Stepwise changes to a nanobody against an HxlR-type helix-turn-helix protein

The target was an HTH hxlR-type domain-containing protein from Actinomycetes.

Target sequence: MTEAVSTAVDEDDCHRILRAIAIIGIRWTGPILLAGARGARRFKEYRALVPGISDPQLTLRLKQLQERGLIARTVVPSTPVRITYALTPDGEELIAALQPLADWSGRNLRHRNA

Starting nanobody, the first template: EVQLQASGGGLVQAGGSLRLSCAASGSIFGMYEVAWYRQSPGKERELVAKSEFFDTDYADSVKGRFTISNDAAKNTVDLQMNSLKPEDTAVYYCNAKVVIRRDDDFARADVWGQGTQVTVSS

Here is the predicted structure of the unmutated complex.
């Protein structure tokens, strides 16, 4: 009884973990979140911190991250109008949770060329 | 005028540990690739560890012993060096690819720090 409660990762927990992994495994998602954690707010700031991403891809990924509640899009009234994309508290928490995994993978996984 | 400052070197006995730190200063917006290189007397500079986003790569000679990490809030990158061997004796250099704010746009630059000496005695 006590052992089952303390160690059980039920099917719902596994599905949630796999969904989280799938989100961060989408190309560009990790780099975009990391750029936000490093202070990117405007579209061109993300583009600058994510070399190689195209504008259509950045647009799509920011929209997806906004829909998932990891980035908040804000319209700042100014001349001209300014749009910002900032990590939400959930987005910041996700990035922080990835650092130990990134450290582990760097120590333990073989890197192939490219 | 972006500068990288490497620190943390010194003399240590074989089997010991050191932590190198590299801090970026100046008008940088951010870093998107960071690396540590080393150079022994009479040899060419070699890559030790590189990190780009969540992708890390290590020289075979240091895998499992060295760990690169960064702190985005402080614009620092560290190299934790464990189980040091005399062969690790070298001048260690940090390198970063950075984004610099220029007026209403950005430029990218490849910046090198000054070396810090690591000496591993038997």
């Amino acid at each position: 009884m006590t052992e089952a409660v303390s160690t059980a990762v039920d099917e719902d927990d596994c599905h949630r973990i796999l969904r989280a992994i799938a989100i961060i495994g989408i190309r560009w998602t990790g780099p975009i979140l990391l750029a936000g954690a490093r202070g990117a707010r405007r579209f061109k700031e993300y583009r600058a911190l994510v070399p190689g991403i195209s504008d259509p891809q950045l647009t799509l990924r920011l929209k997806q991250l906004q829909e998932r509640g990891l980035i908040a899009r804000t319209v700042v009234p100014s001349t001209p109008v300014r749009i910002t994309y900032a990590l939400t508290p959930d987005g910041e928490e996700l990035i922080a949770a990835l650092q130990p995994l990134a450290d582990w993978s760097g120590r333990n996984l073989r890197h192939r060329n490219a | 005028e972006v500068q990288l400052q490497a620190s943390g070197g010194g003399l240590v006995q074989a089997g010991g540990s050191l932590r190198l730190s590299c801090a970026a200063s100046g008008s940088i917006f951010g870093m998107y690739e960071v690396a540590w290189y080393r150079q022994s007397p009479g040899k060419e500079r070699e890559l030790v560890a590189k990190s780009e986003f969540f992708d890390t790569d290590y020289a075979d000679s240091v895998k499992g012993r060295f760990t690169i990490s960064n702190d985005a809030a402080k614009n620092t990158v560290d190299l934790q060096m464990n189980s040091l061997k005399p062969e690790d004796t070298a001048v260690y250099y940090c390198n970063a690819k950075v984004v610099i704010r220029r007026d209403d746009d950005f430029a990218r630059a490849d910046v090198w720090g000054q070396g810090t000496q690591v000496t591993v005695s038997s």

Both the structures and each change's effect on binding were computed, not measured.

Step 1. The binder was changed from F to L at position 29, V to L at 99, D to Q at 104 and F to I at 106. In CDR1, F29 had rested on target A40, E45 and L49. In CDR3, V99 had touched target A48 and L49, D104 had made a backbone hydrogen bond with target K44, and F106 had covered target K44, E45 and A48. Predicted binding was much weaker, and no reliable pose emerged. Smaller aliphatic side chains may have been poor substitutes for the flat rings.

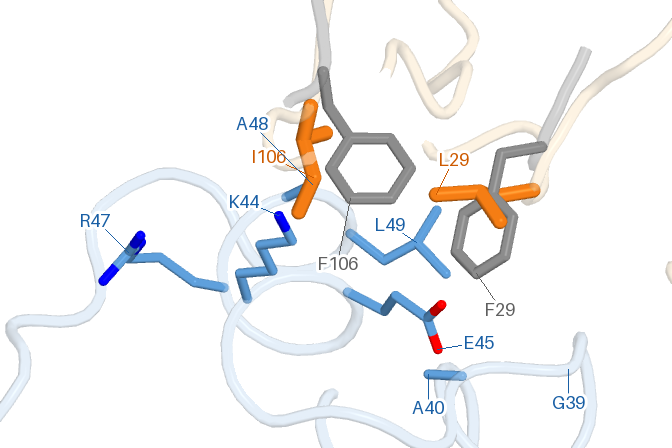
F to L at 29 and F to I at 106 near target E45 and L49, with old side chains gray, new ones orange and target residues blue. The close-ups each come from a single predicted structure, whose polar contacts are dashed; a bond that most other predictions lack is treated as absent in the text.

Step 2. F to L at position 53, in CDR2, was paired with R to P at 108. F53 had touched target P31 and L34, while R108 had met target P51 and hydrogen-bonded to the target backbone at R47 and A48. The modelled interaction got far weaker. The binder could not be placed with confidence, perhaps partly because proline donates no hydrogen bonds and constrains a loop.

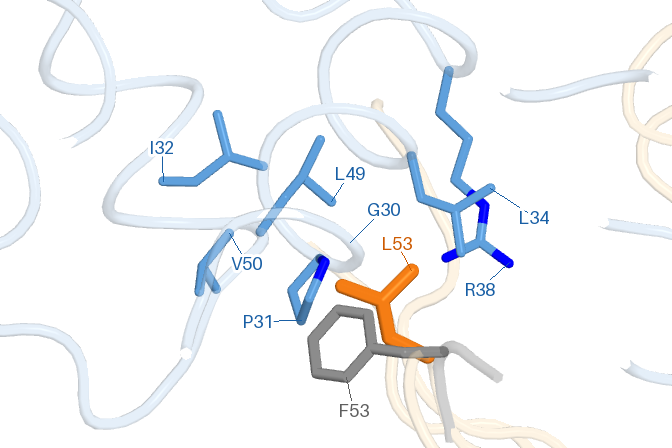
F to L at 53 near target P31 and L34.

Step 3. The changes were F to S at position 29, G to I at 30, Y to S at 58 and V to E at 99. Binder F29 and V99 had both leaned on target L49, which binder G30 only grazed, and Y58 had touched target G106. Much weaker predicted binding followed, with an uncertain pose. Removing rings and bringing a charge to the nonpolar A48 and L49 of the target were plausible costs.

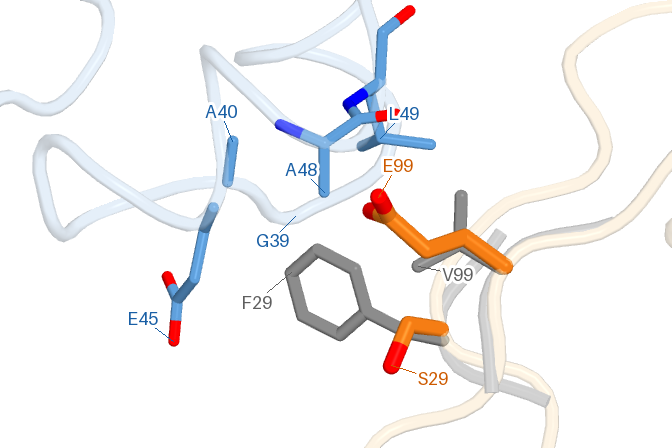
F to S at 29 and V to E at 99 near target E45, A48 and L49.

Step 4. This step combined F to I at position 53, F to L at 54, R to W at 101 and D to N at 104. F53 had met target P31 and L34, and F54 target G30, I95, L98 and A102. R101 had brushed target E45, and D104 had bonded to target K44. The modelled interaction became far weaker and gave no dependable contacts. Shrinking both CDR2 rings may have left nonpolar surface uncovered.

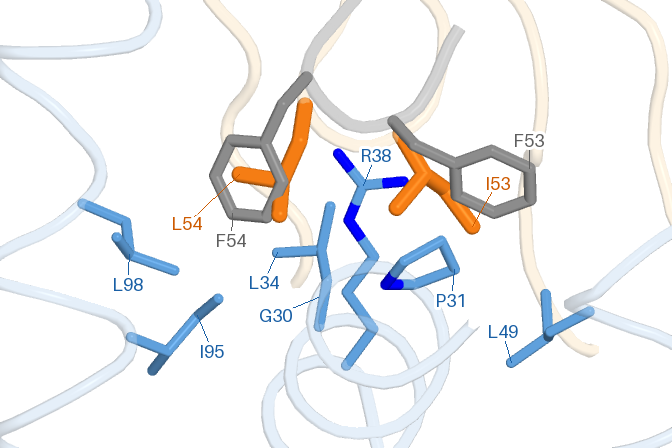
F to I at 53 and F to L at 54 near target P31, L34 and I95.

Step 5. F to E at position 29 came with F to L at 54, D to E at 105 and R to Q at 108. F29 had lain against target E45 and L49, and F54 against the surface around target I95. D105 had skimmed target K44, and R108 had bonded to the target backbone. Predicted binding was much weaker, and the pose was unresolved. Repulsion between the new E29 and target E45 was one possible cause.

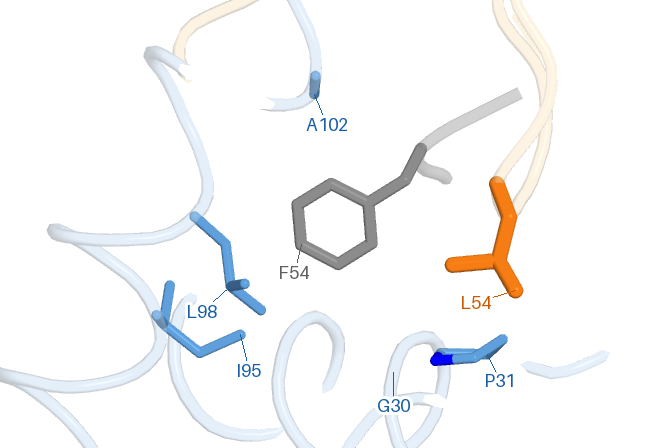
F to L at 54 near target I95, L98 and A102.

Step 6. The changes were D to E at position 105 and F to Y at 106. D105 had lightly touched target K44, and F106 had covered target K44, E45 and A48. The modelled interaction got stronger, and this variant became the template. Y106 stayed against target K44 and E45 and formed hydrogen bonds with target R42 and E45, whereas E105 made no lasting contact. Binder D104 gained salt bridges to target R42 and K44, and framework A72 left target R38. The tyrosine hydroxyl probably suited this charged patch, although the two changes were not tested separately.

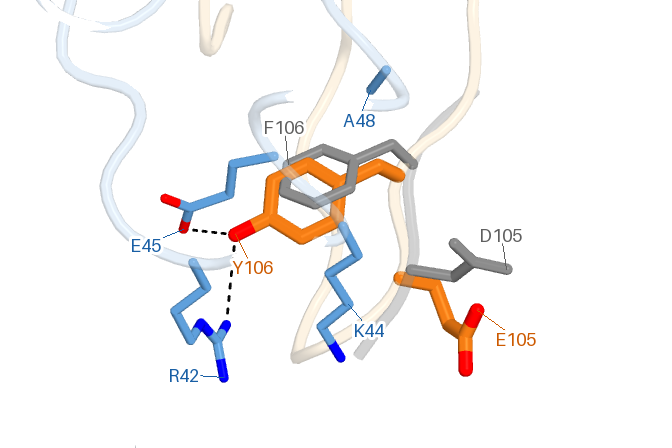
F to Y at 106 and D to E at 105 near target R42, K44 and E45.

Step 7. F to S at position 29 was paired with F to V at 53. F29 had touched target A40, E45 and L49, and F53 target P31 and L34. Predicted binding came out far weaker, without a trustworthy pose. The likely reason was that two large contact surfaces were lost with nothing to replace them.

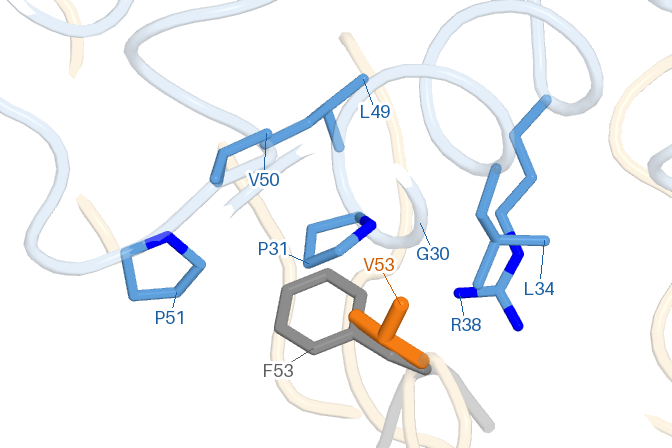
F to V at 53 near target P31 and L34.

Step 8. The binder received F to S at position 29, M to R at 31, V to M at 34 and Y to F at 106. F29 had rested on target A40, E45 and L49, and M31 had made a backbone hydrogen bond with target R38. V34 had no stable contact, while Y106 had bonded to target R42 and E45. The modelled interaction was much weaker and its geometry uncertain. Losing the F29 ring and Y106 hydroxyl, or adding positive charge near target R38, could have contributed.

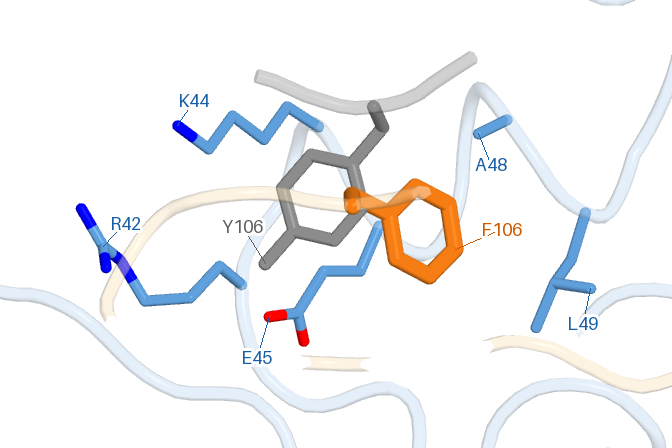
Y to F at 106 near target R42, K44 and E45.

Step 9. G to A at position 30 accompanied Y to L at 32, D to E at 57 and D to Y at 104. Binder G30 had grazed target L49, Y32 had touched target P51, D57 had no regular partner, and D104 had formed salt bridges with target R42 and K44. The result was far weaker predicted binding and no settled pose. Removing the negative charge at 104 may have mattered.

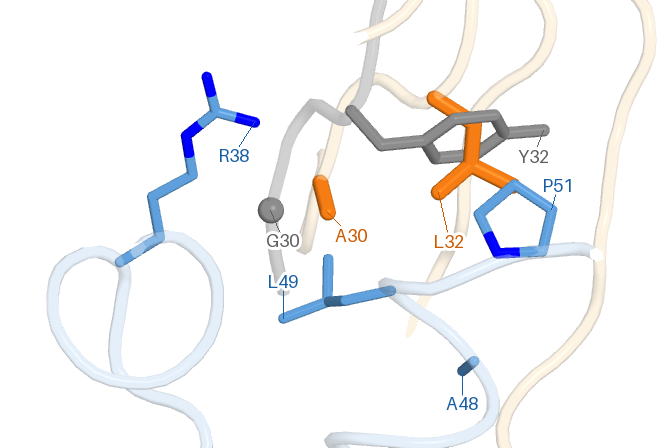
Y to L at 32 and G to A at 30 near target L49 and P51.

Step 10. The changes were F to S at position 29, G to V at 30, F to V at 53 and D to S at 55. F29 had covered target A40, E45 and L49, binder G30 had grazed target L49, F53 had met target P31 and L34, and D55 had no lasting contact. Predicted binding was stronger, making this variant the template. The pose shifted: S29 hydrogen-bonded to target E45, V30 lay against target G39 and E45, and V53 met target A37. Binder Y32 moved from target P51 to R38, and F54 traded target G30 and L98 for A37 and A96. Since the same changes at 29 and 53 had fared badly in step 7, the difference lay with 30, 55 or both. V30 was the likelier contributor, as it added contact while S55 had no steady partner.

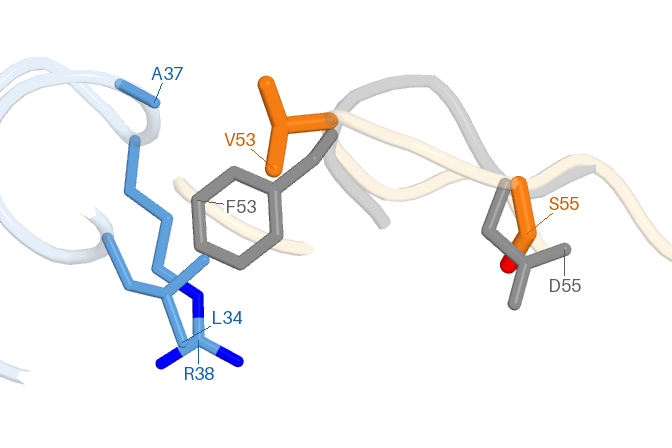
F to V at 53 and D to S at 55, with target L34, A37 and R38.

Step 11. V to T at position 34 and D to G at 103 replaced binder residues with no stable target contact. The modelled interaction was essentially unchanged, and the template was kept. Neither new residue engaged the target, which probably explained the tolerance.

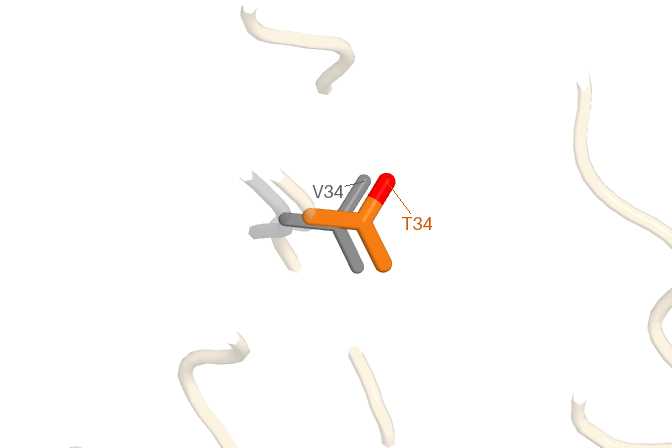
V to T at 34, with no target residue close enough to draw.

Step 12. This step combined E to D at position 52, F to Y at 54, V to H at 99 and R to F at 108. E52 had brushed target R38, and F54 had nestled among target L34, A37, I95, A96 and Q99. V99 and R108 had touched target A48 and L49, with R108 also bonding to the A48 backbone. Predicted binding became much weaker, leaving the pose in doubt. More polar groups on largely nonpolar surfaces, or loss of the arginine's bond, may have been responsible.

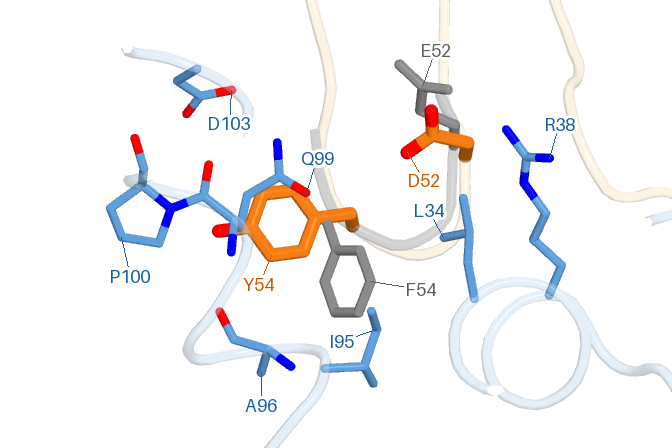
F to Y at 54 and E to D at 52 near target L34, R38 and I95.

Step 13. The changes were S to A at position 29, V to I at 30, Y to I at 106 and R to A at 108. S29 had hydrogen-bonded to target E45, and R108 to the target A48 backbone. V30 had touched target G39 and E45, and Y106 target K44 and E45. The modelled interaction got far weaker, with no credible placement. Alanine side chains could supply neither hydrogen bond, which was one likely cost.

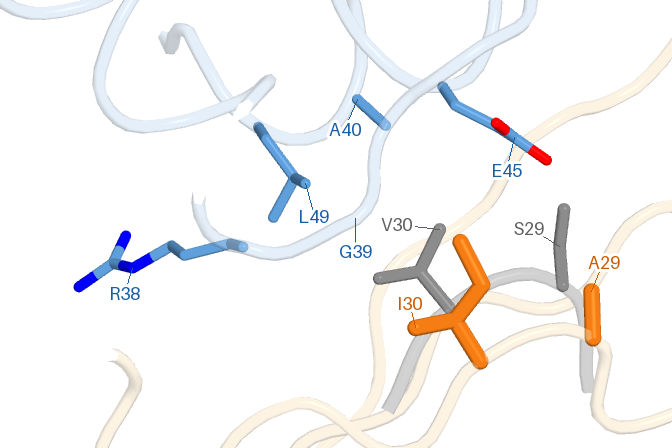
S to A at 29 and V to I at 30 near target G39 and E45.

Step 14. Y to F at position 32 came with V to Y at 53, F to Y at 54 and R to D at 108. Y32 had contacted target R38 and L49, V53 and F54 had shared target A37, and R108 had held target A48 and L49. Far weaker binding was predicted, and new contacts could not be assigned. Crowding in CDR2, or replacing the long arginine with a short acid, may have disturbed the fit.

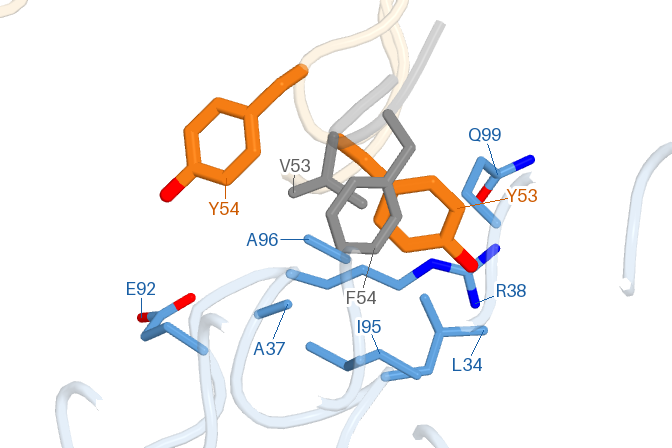
V to Y at 53 and F to Y at 54 near target A37, I95 and A96.

Step 15. The binder received V to T at position 30, I to V at 100, D to G at 103 and E to D at 105. Of these, only V30 had steadily touched the target, at G39 and E45. Predicted binding was weaker. T30 stayed against target G39 and hydrogen-bonded to the target R38 backbone, and D105 formed a salt bridge with target R47. However, position 30 lost target E45 and binder V99 lost target A48, so the new polar bonds apparently did not repay the lost packing.

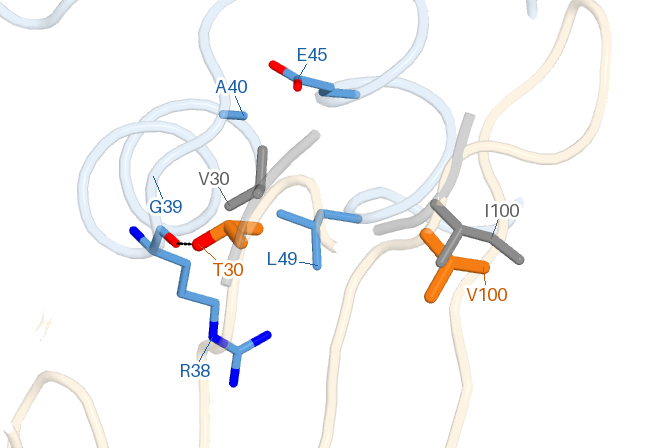
V to T at 30 and I to V at 100, with target R38, G39 and E45.

Step 16. S to K at position 29 was paired with D to A at 104. S29 had hydrogen-bonded to target E45, and D104 had made a backbone hydrogen bond with target K44. The modelled interaction grew much weaker, and no reliable pose was found. Lysine may have been too long despite its complementary charge, or the acid near target K44 may have been needed.

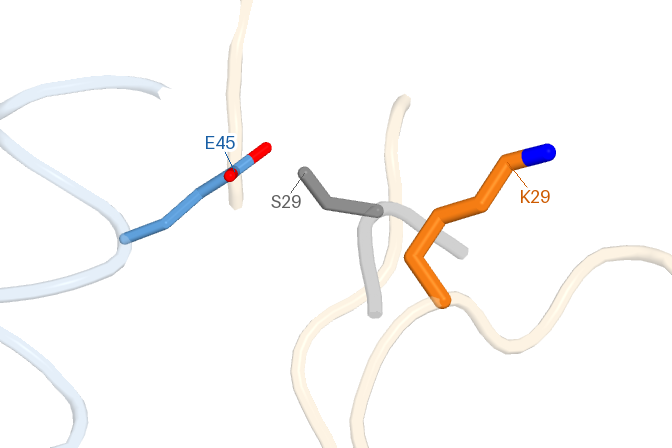
S to K at 29 near target E45.

Step 17. The changes were Y to Q at position 32, F to I at 54, Y to K at 106 and A to Y at 107. Y32 had touched target R38 and L49, F54 the patch around target I95, and Y106 target K44 and E45, while A107 had skimmed target A48. Predicted binding was far weaker and the pose unclear. Losing three interface rings was a plausible cause, as was placing lysine near target K44.

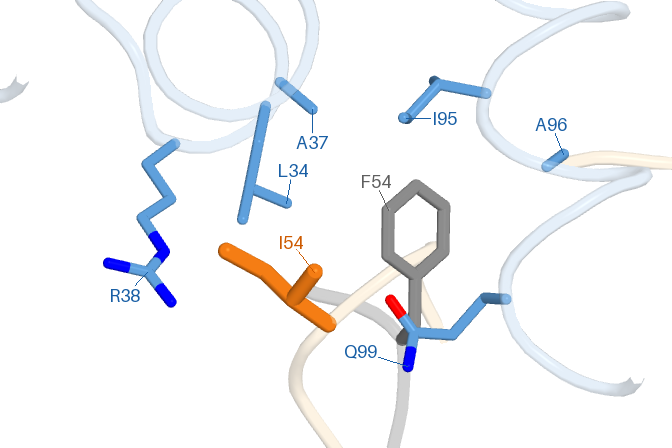
F to I at 54 near target L34, A37 and I95.

Step 18. V to A at position 98 and D to G at 103 altered CDR3 residues without persistent target contacts. Predicted binding stayed about the same, and the template was retained. The replacements also lacked steady contacts, suggesting that these side chains contributed little.

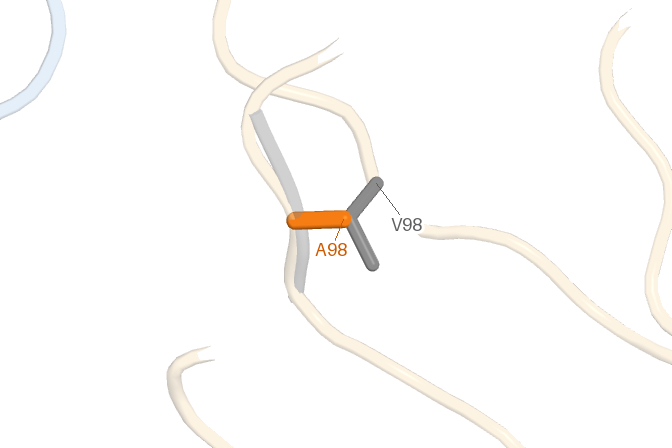
V to A at 98, with no target residue close enough to draw.

The best design came from step 10. It carried F to S at position 29, G to V at 30, F to V at 53, D to S at 55, D to E at 105 and F to Y at 106. Its predicted binding was far stronger than the starting nanobody's, and its interface was modelled with moderate confidence.

Final sequence: EVQLQASGGGLVQAGGSLRLSCAASGSISVMYEVAWYRQSPGKERELVAKSEVFSTDYADSVKGRFTISNDAAKNTVDLQMNSLKPEDTAVYYCNAKVVIRRDDEYARADVWGQGTQVTVSS

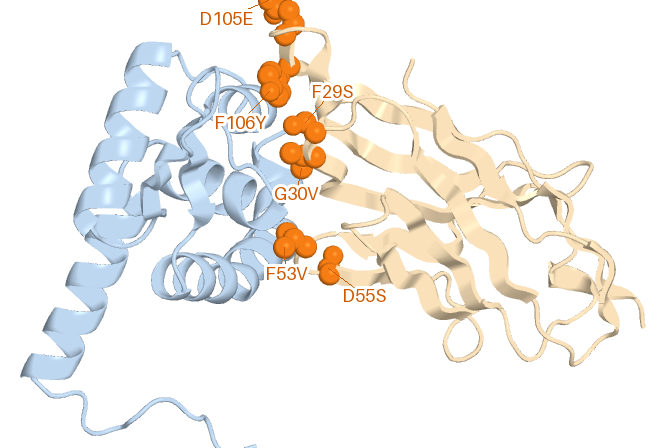
The final complex, with the target pale blue, the binder pale orange and side chains that differ from the start as orange spheres.

The predictions favored a binder that used all three CDRs. In CDR1, small polar S29 bonded to target E45, nonpolar V30 lay against target G39 and E45, and aromatic Y32 covered target R38 and L49. In CDR2, compact V53 met target A37, and the F54 ring occupied the mostly nonpolar helical surface of target L34, A37, I95, A96 and Q99. In CDR3, nonpolar V99 and long R108 covered target A48 and L49, with the arginine bonding to the target backbone. Acidic D104 kept a backbone bond with target K44, and aromatic Y106 rested on target K44 and E45, although their new polar bonds from step 6 did not persist. Binder R101 remained near target R42, a possible source of repulsion.

The predictions disfavored every variant that replaced binder Y32, F54, V99, D104 or R108, or removed the ring at 106, although none of these changes was made alone. They tolerated the substitutions of steps 11 and 18, at noncontacting positions. Small residues at 29 and 53 were favored only alongside V30 and S55, suggesting that rings should not be removed from this interface without new packing to replace them.